User: A glutamate on one of the target's helices sits among a tyrosine, two serines and an arginine from a nanobody. I'd like to explore that site. The target is a DUF302 domain-containing protein from Bacillota.

Target: MFDYTVTSQKSFQEAIDSLKEALISIKFGVLWELDVPGKLQEKGVQYKRNFRILEVCNPQKAKEALEADIRVGYFLPCKIVVYVKDDITQIGTIRPTTMIQMFNNTALHSFAHEVEQELIKAIDMAK

Starting nanobody: QVQLQESGGGLVQPGGSLRLSCAASGTSISSKVMGWYRQAPGKERELVASILDDDRTGYAESVEGRFTISRDNVKNTLYLQMNSLKPEDTAMYYCRDSRYNSWGQGTQVTVSS

Predicted structure:
Amino acid sequence: MFDYTVTSQKSFQEAIDSLKEALISIKFGVLWELDVPGKLQEKGVQYKRNFRILEVCNPQKAKEALEADIRVGYFLPCKIVVYVKDDITQIGTIRPTTMIQMFNNTALHSFAHEVEQELIKAIDMAK
Amino acid sequence: QVQLQESGGGLVQPGGSLRLSCAASGTSISSKVMGWYRQAPGKERELVASILDDDRTGYAESVEGRFTISRDNVKNTLYLQMNSLKPEDTAMYYCRDSRYNSWGQGTQVTVSS
Repeated sequence: MFDYTVTSQKSFQEAIDSLKEALISIKFGVLWELDVPGKLQEKGVQYKRNFRILEVCNPQKAKEALEADIRVGYFLPCKIVVYVKDDITQIGTIRPTTMIQMFNNTALHSFAHEVEQELIKAIDMAK
Repeated sequence: QVQLQESGGGLVQPGGSLRLSCAASGTSISSKVMGWYRQAPGKERELVASILDDDRTGYAESVEGRFTISRDNVKNTLYLQMNSLKPEDTAMYYCRDSRYNSWGQGTQVTVSS
């Protein structure tokens, strides 16, 4: 259970729009987004696949997680990716509950589960 | 066929208020994810506010505390209440229904003294 990834019949940009609508309503701001082919081409590397990385954060949840264990910063902010494979849009994230297995901190487990469920809901609304 | 029609834009002074409406036909907006966007000249369209199927709402940082999204299921209409308007809020405003990727034609909001 490394990831939660779904397929969508929406176009690449439609899925991104729908994902952003869901995220801001659950108080996850998009801190940064990266247009991967655009950035690679800017650096002289050809890459044509539609691929977007969104770095998303609920600031209050981020603060609580960092206070519980500062090493959570290696994983923050959460990432959601949108890409097209075989003409089908994919929306996915790595599961926070998988990431926190490296920590011996029970407060992180409950918190990671909560964040994971909210990200899954946002992805499911977007698909 | 789903259709969305925005209205309620206009010219307003800084600090003023407007209420935008987005009338939906061909579908119900009850318990649906809906959003308001805006596009200023020379800029990309940006998400301003959204409302989820369970009526939770979210706002872009630039408008939080000033704008309120809501819906009236009886009138099948989405609203954007815009208070404390600033010149930077000047844009064409659009509503969207996420299920169908349906957009309205837009309504112009102009904030100037």

Reply: Numbering each chain sequentially, that is the target's Glu21. It hydrogen-bonds with the binder's Tyr37, Ser50 and Ser98 and forms a salt bridge with Arg96. Every structure and effect on binding here comes from computation, not experiment.

User: What happens on changing the binder's glycine 58 to aspartate?

Reply: The design is predicted to bind worse. In CDR2, the Gly58 backbone hydrogen-bonds to the target's Ser25. The variant has no reliable pose, but a side chain may crowd this close approach.

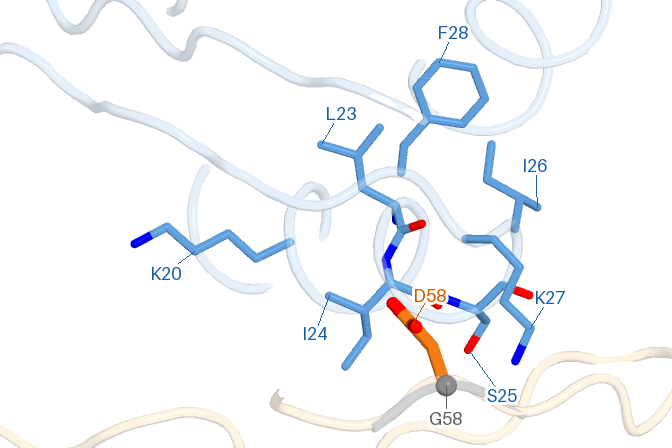
Glycine 58 to aspartate, overlaid on the earlier pose near Ile24, Ser25 and Lys27, with the old side chain gray, the new orange and target residues blue. These views use one predicted model apiece and draw its polar contacts as dashes; the description keeps to bonds found in a majority of the models.

User: And arginine 56 to leucine with asparagine 101 to aspartate?

Reply: Predicted binding is worse, and placement is uncertain. Leucine removes a positive charge near the target's Lys121, but aspartate puts a negative one where CDR3's Asn101 hydrogen-bonds to the target's Glu14. That repulsion could outweigh any relief.

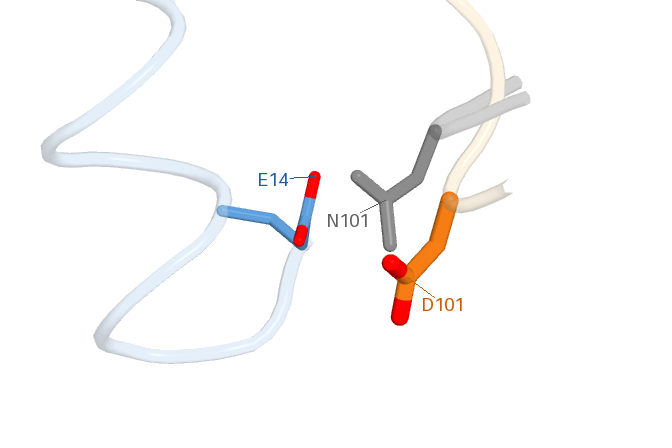
Asparagine 101 to aspartate, with the target's Glu14.

User: Glycine 35 to histidine, plus aspartate 53 to glutamate?

Reply: This pair is also predicted to bind worse. Gly35 grazes the target's Glu21, and Asp53 its Lys121 and Met125. Both replacements are larger and might not fit, though no dependable pose shows this.

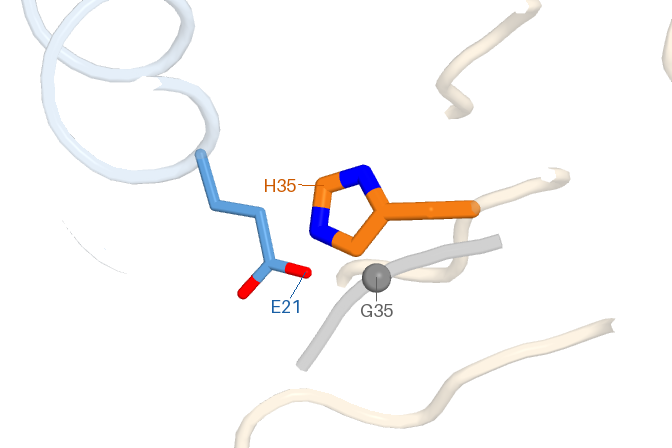
Glycine 35 to histidine, with the target's Glu21.

User: How about valine 33 to leucine and arginine 96 to aspartate?

Reply: The prediction is worse binding, with no settled pose. Val33 only brushes the target, whereas CDR3's Arg96 bonds to its Glu14 backbone, Ser18 and Glu21. Reversing the charge beside Glu21 is the likelier cause.

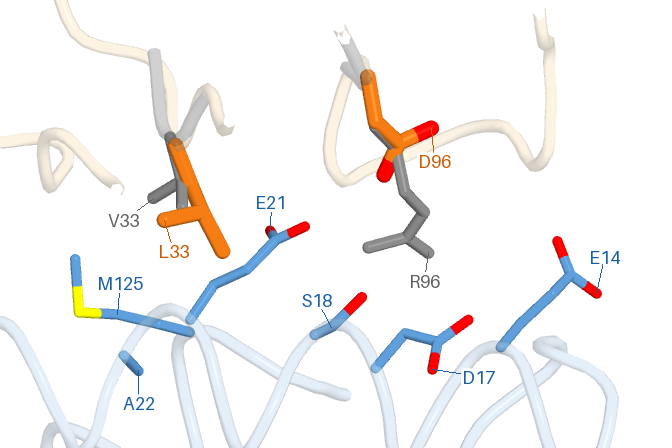
Arginine 96 to aspartate and valine 33 to leucine, overlaid on the earlier pose near Glu14, Ser18, Glu21 and Met125.

User: Serine 30 to arginine, with arginine 99 to lysine?

Reply: This design is predicted to bind better and becomes the incumbent. Position 30, in CDR1, makes no lasting contact either way, and Lys99, in CDR3, just begins to reach the target's Glu14. Val33 now packs against Glu21, while the Ser50 backbone and Asn101 lose hydrogen bonds to the target. These contacts don't explain the gain.

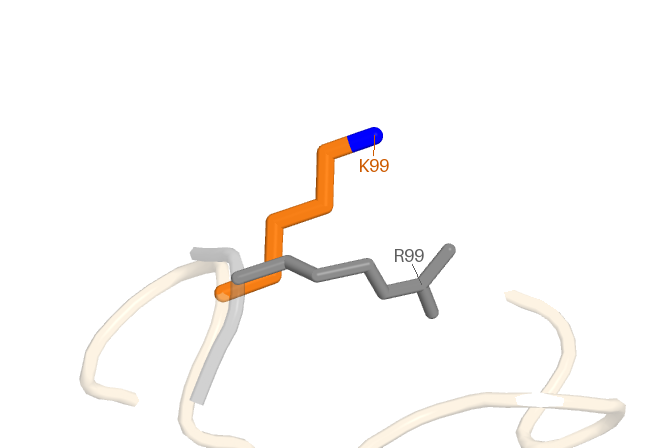
Arginine 99 to lysine, with no target residue near enough to draw.

User: Leucine 52 to tyrosine and tyrosine 59 to asparagine?

Reply: Predicted binding is better again, so both CDR2 changes carry forward. Leu52 rests on the target's Ser25 and Met125; Tyr52 also covers Ala22, Ile26 and Lys121. Position 59 skims Ile24 before and after. The binder's Asp53 gains a salt bridge to Lys121, Val33 reaches Met125 and Ser50 recovers its backbone bond to Ser25, though Leu47 loses its packing on Ile24 and Gly58 its hydrogen bond. The ring's broader coverage plausibly helps, but neither change is tested alone.

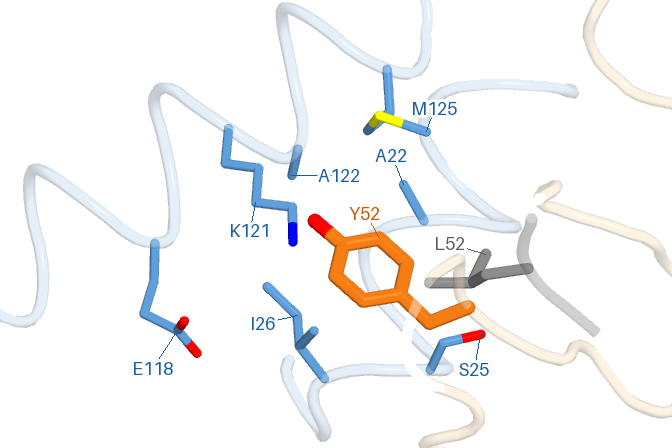
Leucine 52 to tyrosine, with the target's Ala22, Ser25, Ile26, Lys121 and Met125.

User: Serine 50 to alanine, together with arginine 96 to lysine?

Reply: That is predicted to bind far worse than the incumbent, with no trustworthy pose. CDR2's Ser50 hydrogen-bonds to the target's Ser25 and Glu21 backbone, and alanine lacks its hydroxyl. Lysine keeps the charge but offers fewer hydrogen-bond donors than arginine. Either loss could matter.

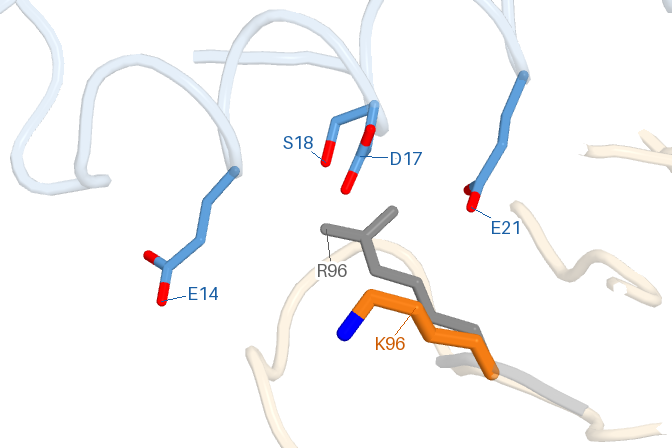
Arginine 96 to lysine, overlaid on the earlier pose near Glu14, Ser18 and Glu21.

User: What about serine 50 to asparagine and glycine 58 to glutamine?

Reply: Far worse binding is predicted, and the docking is unresolved. Ser50 lies against the target's helix, and Gly58 lightly meets its Ile24, Ser25 and Lys27. Amides can hydrogen-bond, but may be too bulky here.

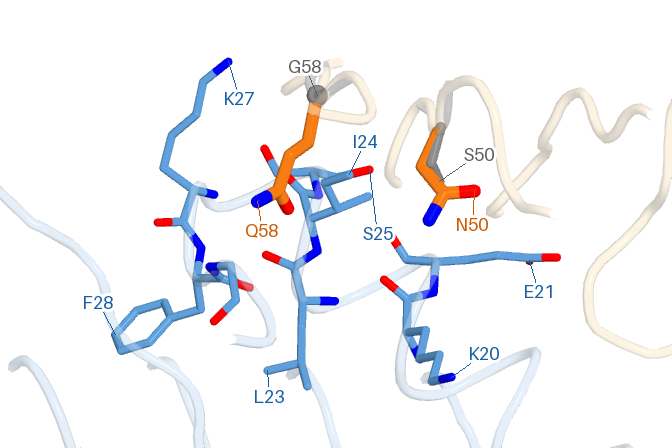
Glycine 58 to glutamine and serine 50 to asparagine, overlaid on the earlier pose near Glu21, Ile24, Ser25 and Lys27.

User: Serine 50 to methionine with serine 98 to arginine?

Reply: This too is predicted to bind far worse, without a clear pose. Methionine gives up the Ser50 hydroxyl. Ser98 bonds to the target's Lys10, Ser18 and Glu21, and arginine might crowd them or repel Lys10.

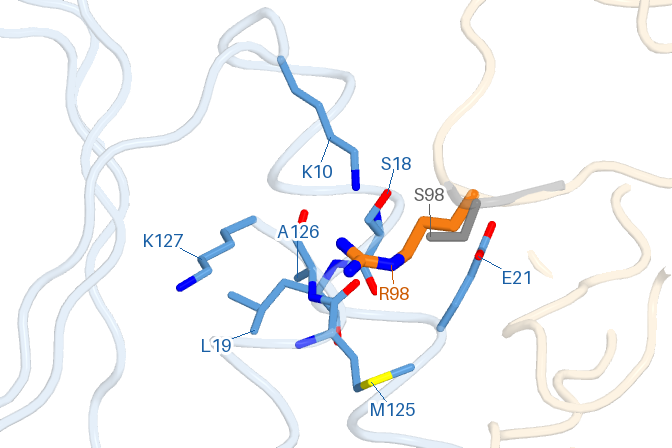
Serine 98 to arginine, overlaid on the earlier pose near Lys10, Ser18 and Glu21.

User: Arginine 96 to tyrosine alone?

Reply: By itself, that change is predicted to bind far worse. No credible pose emerges. Tyrosine cannot form the salt bridge to the target's Glu21 and probably cannot span Glu14 and Ser18 as arginine does.

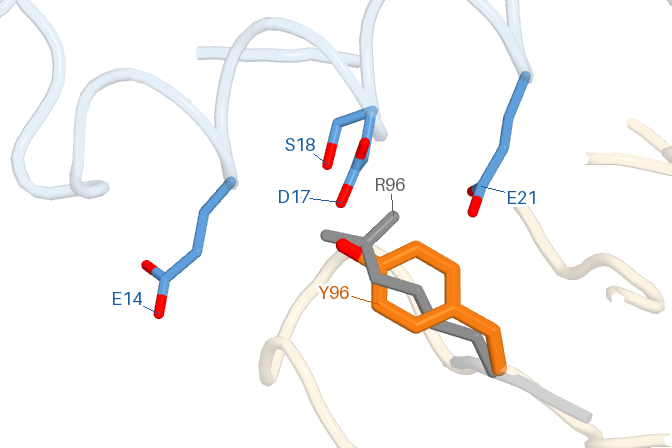
Arginine 96 to tyrosine, overlaid on the earlier pose near Glu14, Ser18 and Glu21.

User: Valine 33 to alanine and tyrosine 52 to phenylalanine?

Reply: The predicted binding is far worse, and the arrangement is in doubt. Alanine offers less to pack against the target's Glu21 and Met125. Phenylalanine keeps the ring but drops the hydroxyl, which has no hydrogen bond to the target in the incumbent. Their effects can't be separated.

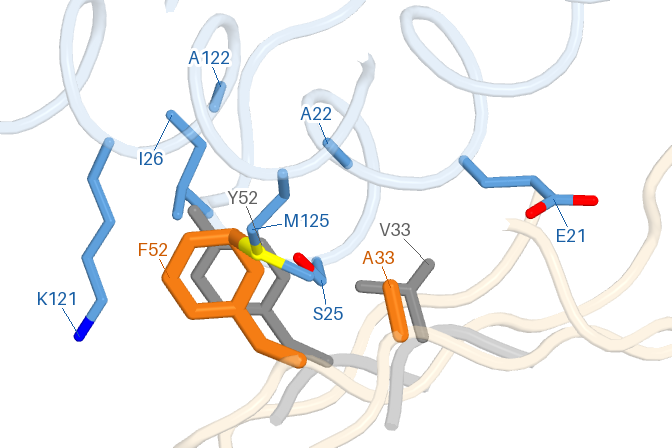
Tyrosine 52 to phenylalanine and valine 33 to alanine, with the target's Glu21, Ala22, Ser25 and Met125.

User: Valine 33 to glutamine?

Reply: It is predicted to bind better, making it the new incumbent. Gln33 keeps valine's packing on the target's Glu21 and Met125, adds Ala22 and hydrogen-bonds to the Ser18 backbone. A longer side chain with a polar tip seems to suit this spot. The binder's Ser98 trades its backbone bond from Lys10 to Ser18, while Arg56 and Arg96 lose some packing.

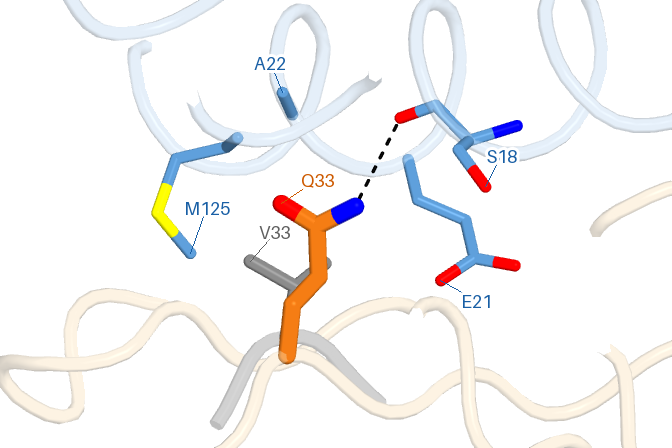
Valine 33 to glutamine, with the target's Ser18, Glu21, Ala22 and Met125.

User: Arginine 56 to glutamate, with arginine 96 to leucine?

Reply: This pair is predicted to bind far worse and cannot be placed reliably. Glutamate could attract the target's Lys121, but leucine forfeits arginine's bonds to Glu14, Ser18 and Glu21, probably the larger effect.

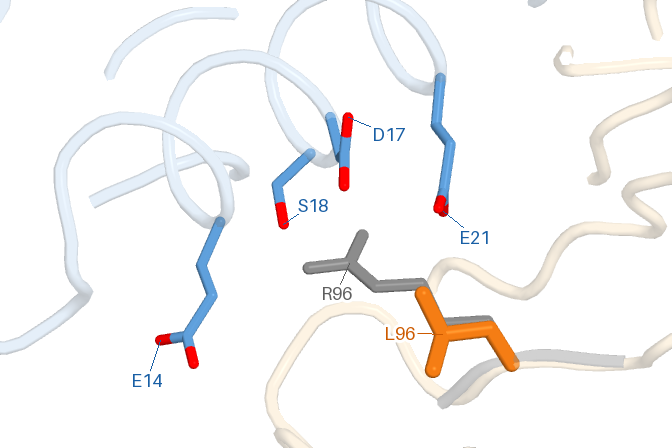
Arginine 96 to leucine, overlaid on the earlier pose near Glu14, Ser18 and Glu21.

User: Tyrosine 52 to arginine and serine 98 to glycine?

Reply: The design is predicted to bind far worse. Arg52 still packs on the target's Ser25 and Lys121 but leaves Ala22, Ile26 and Met125. Gly98 loses serine's hydrogen bonds to Ser18, and Ser50 loses those to Ser25. A new bond from Gln33 to Glu21, and Arg56 no longer sitting close to Lys121, apparently don't compensate.

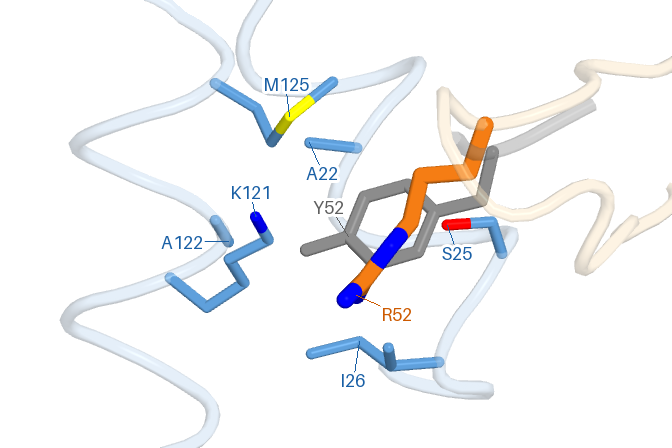
Tyrosine 52 to arginine, with the target's Ala22, Ser25, Ile26, Lys121 and Met125.

User: Serine 50 to leucine, plus asparagine 59 to aspartate?

Reply: Again the prediction is far worse binding, with no firm pose. Asn59 hardly contacts the target's Ile24, so suspicion falls on leucine, which adds bulk and removes the hydroxyl beside Glu21 and Ser25.

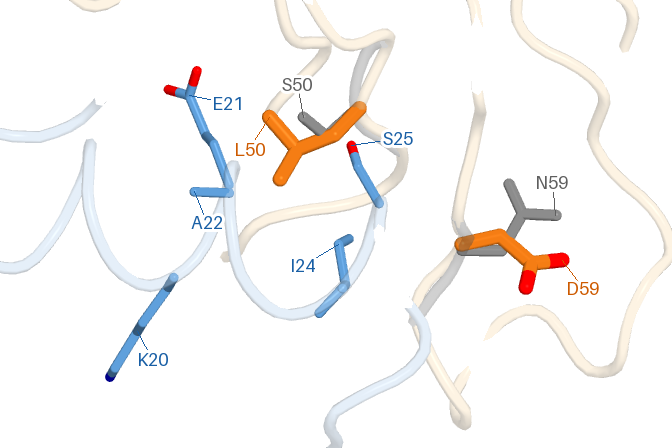
Serine 50 to leucine and asparagine 59 to aspartate, overlaid on the earlier pose near Glu21, Ile24 and Ser25.

User: Glutamine 33 to histidine with aspartate 54 to asparagine?

Reply: These changes are predicted to bind far worse, leaving the pose uncertain. A rigid histidine ring may miss glutamine's bond to the target's Ser18 backbone. Asp54 only grazes Lys121, but losing its charge could also count.

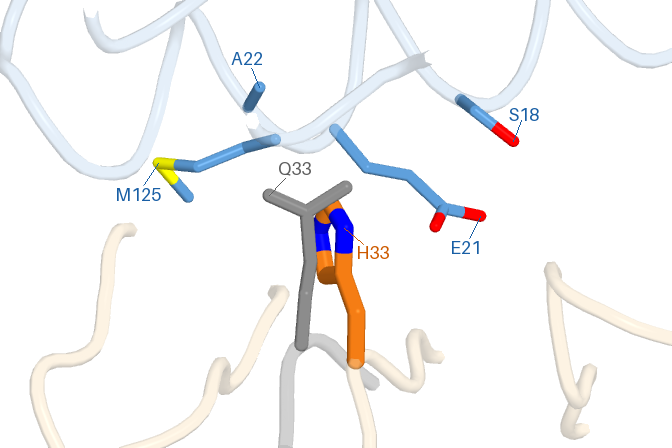
Glutamine 33 to histidine, with the target's Ser18, Glu21, Ala22 and Met125.

User: Which design comes out best?

Reply: The incumbent carrying Arg30, Gln33, Tyr52, Asn59 and Lys99. It is predicted to bind far better than the start, with a confidently modelled interface.

Final nanobody: QVQLQESGGGLVQPGGSLRLSCAASGTSIRSKQMGWYRQAPGKERELVASIYDDDRTGNAESVEGRFTISRDNVKNTLYLQMNSLKPEDTAMYYCRDSKYNSWGQGTQVTVSS

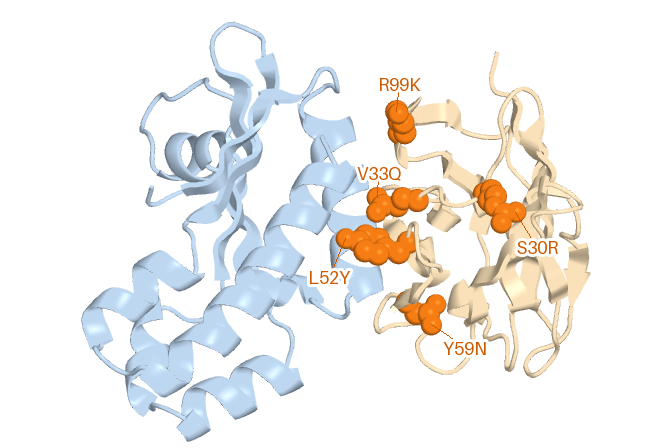
The whole final complex, with the target pale blue, the binder pale orange and changed side chains as orange spheres.

User: So what does this target want from a binder?

Reply: The predictions favor polar partners along the helix bearing its Glu14, Ser18, Glu21 and Ser25. On the binder, that means arginine at 96 for the salt bridge, glutamine at 33 to reach the backbone, and small hydroxyl-bearing serines at 50 and 98. Tyr37, Leu47, Thr57 and Asn101 add supporting contacts. They also favor tyrosine at 52, covering the target's largely nonpolar Ala22, Ile26 and Met125 patch, with Asp53 pairing with Lys121.

They disfavor replacing Arg96, enlarging positions 35, 50 or 58, and putting negative charge beside the target's glutamates. Only the changes to glutamine at 33, aspartate at 58 and tyrosine at 96 are tested singly, so the other preferences are less certain.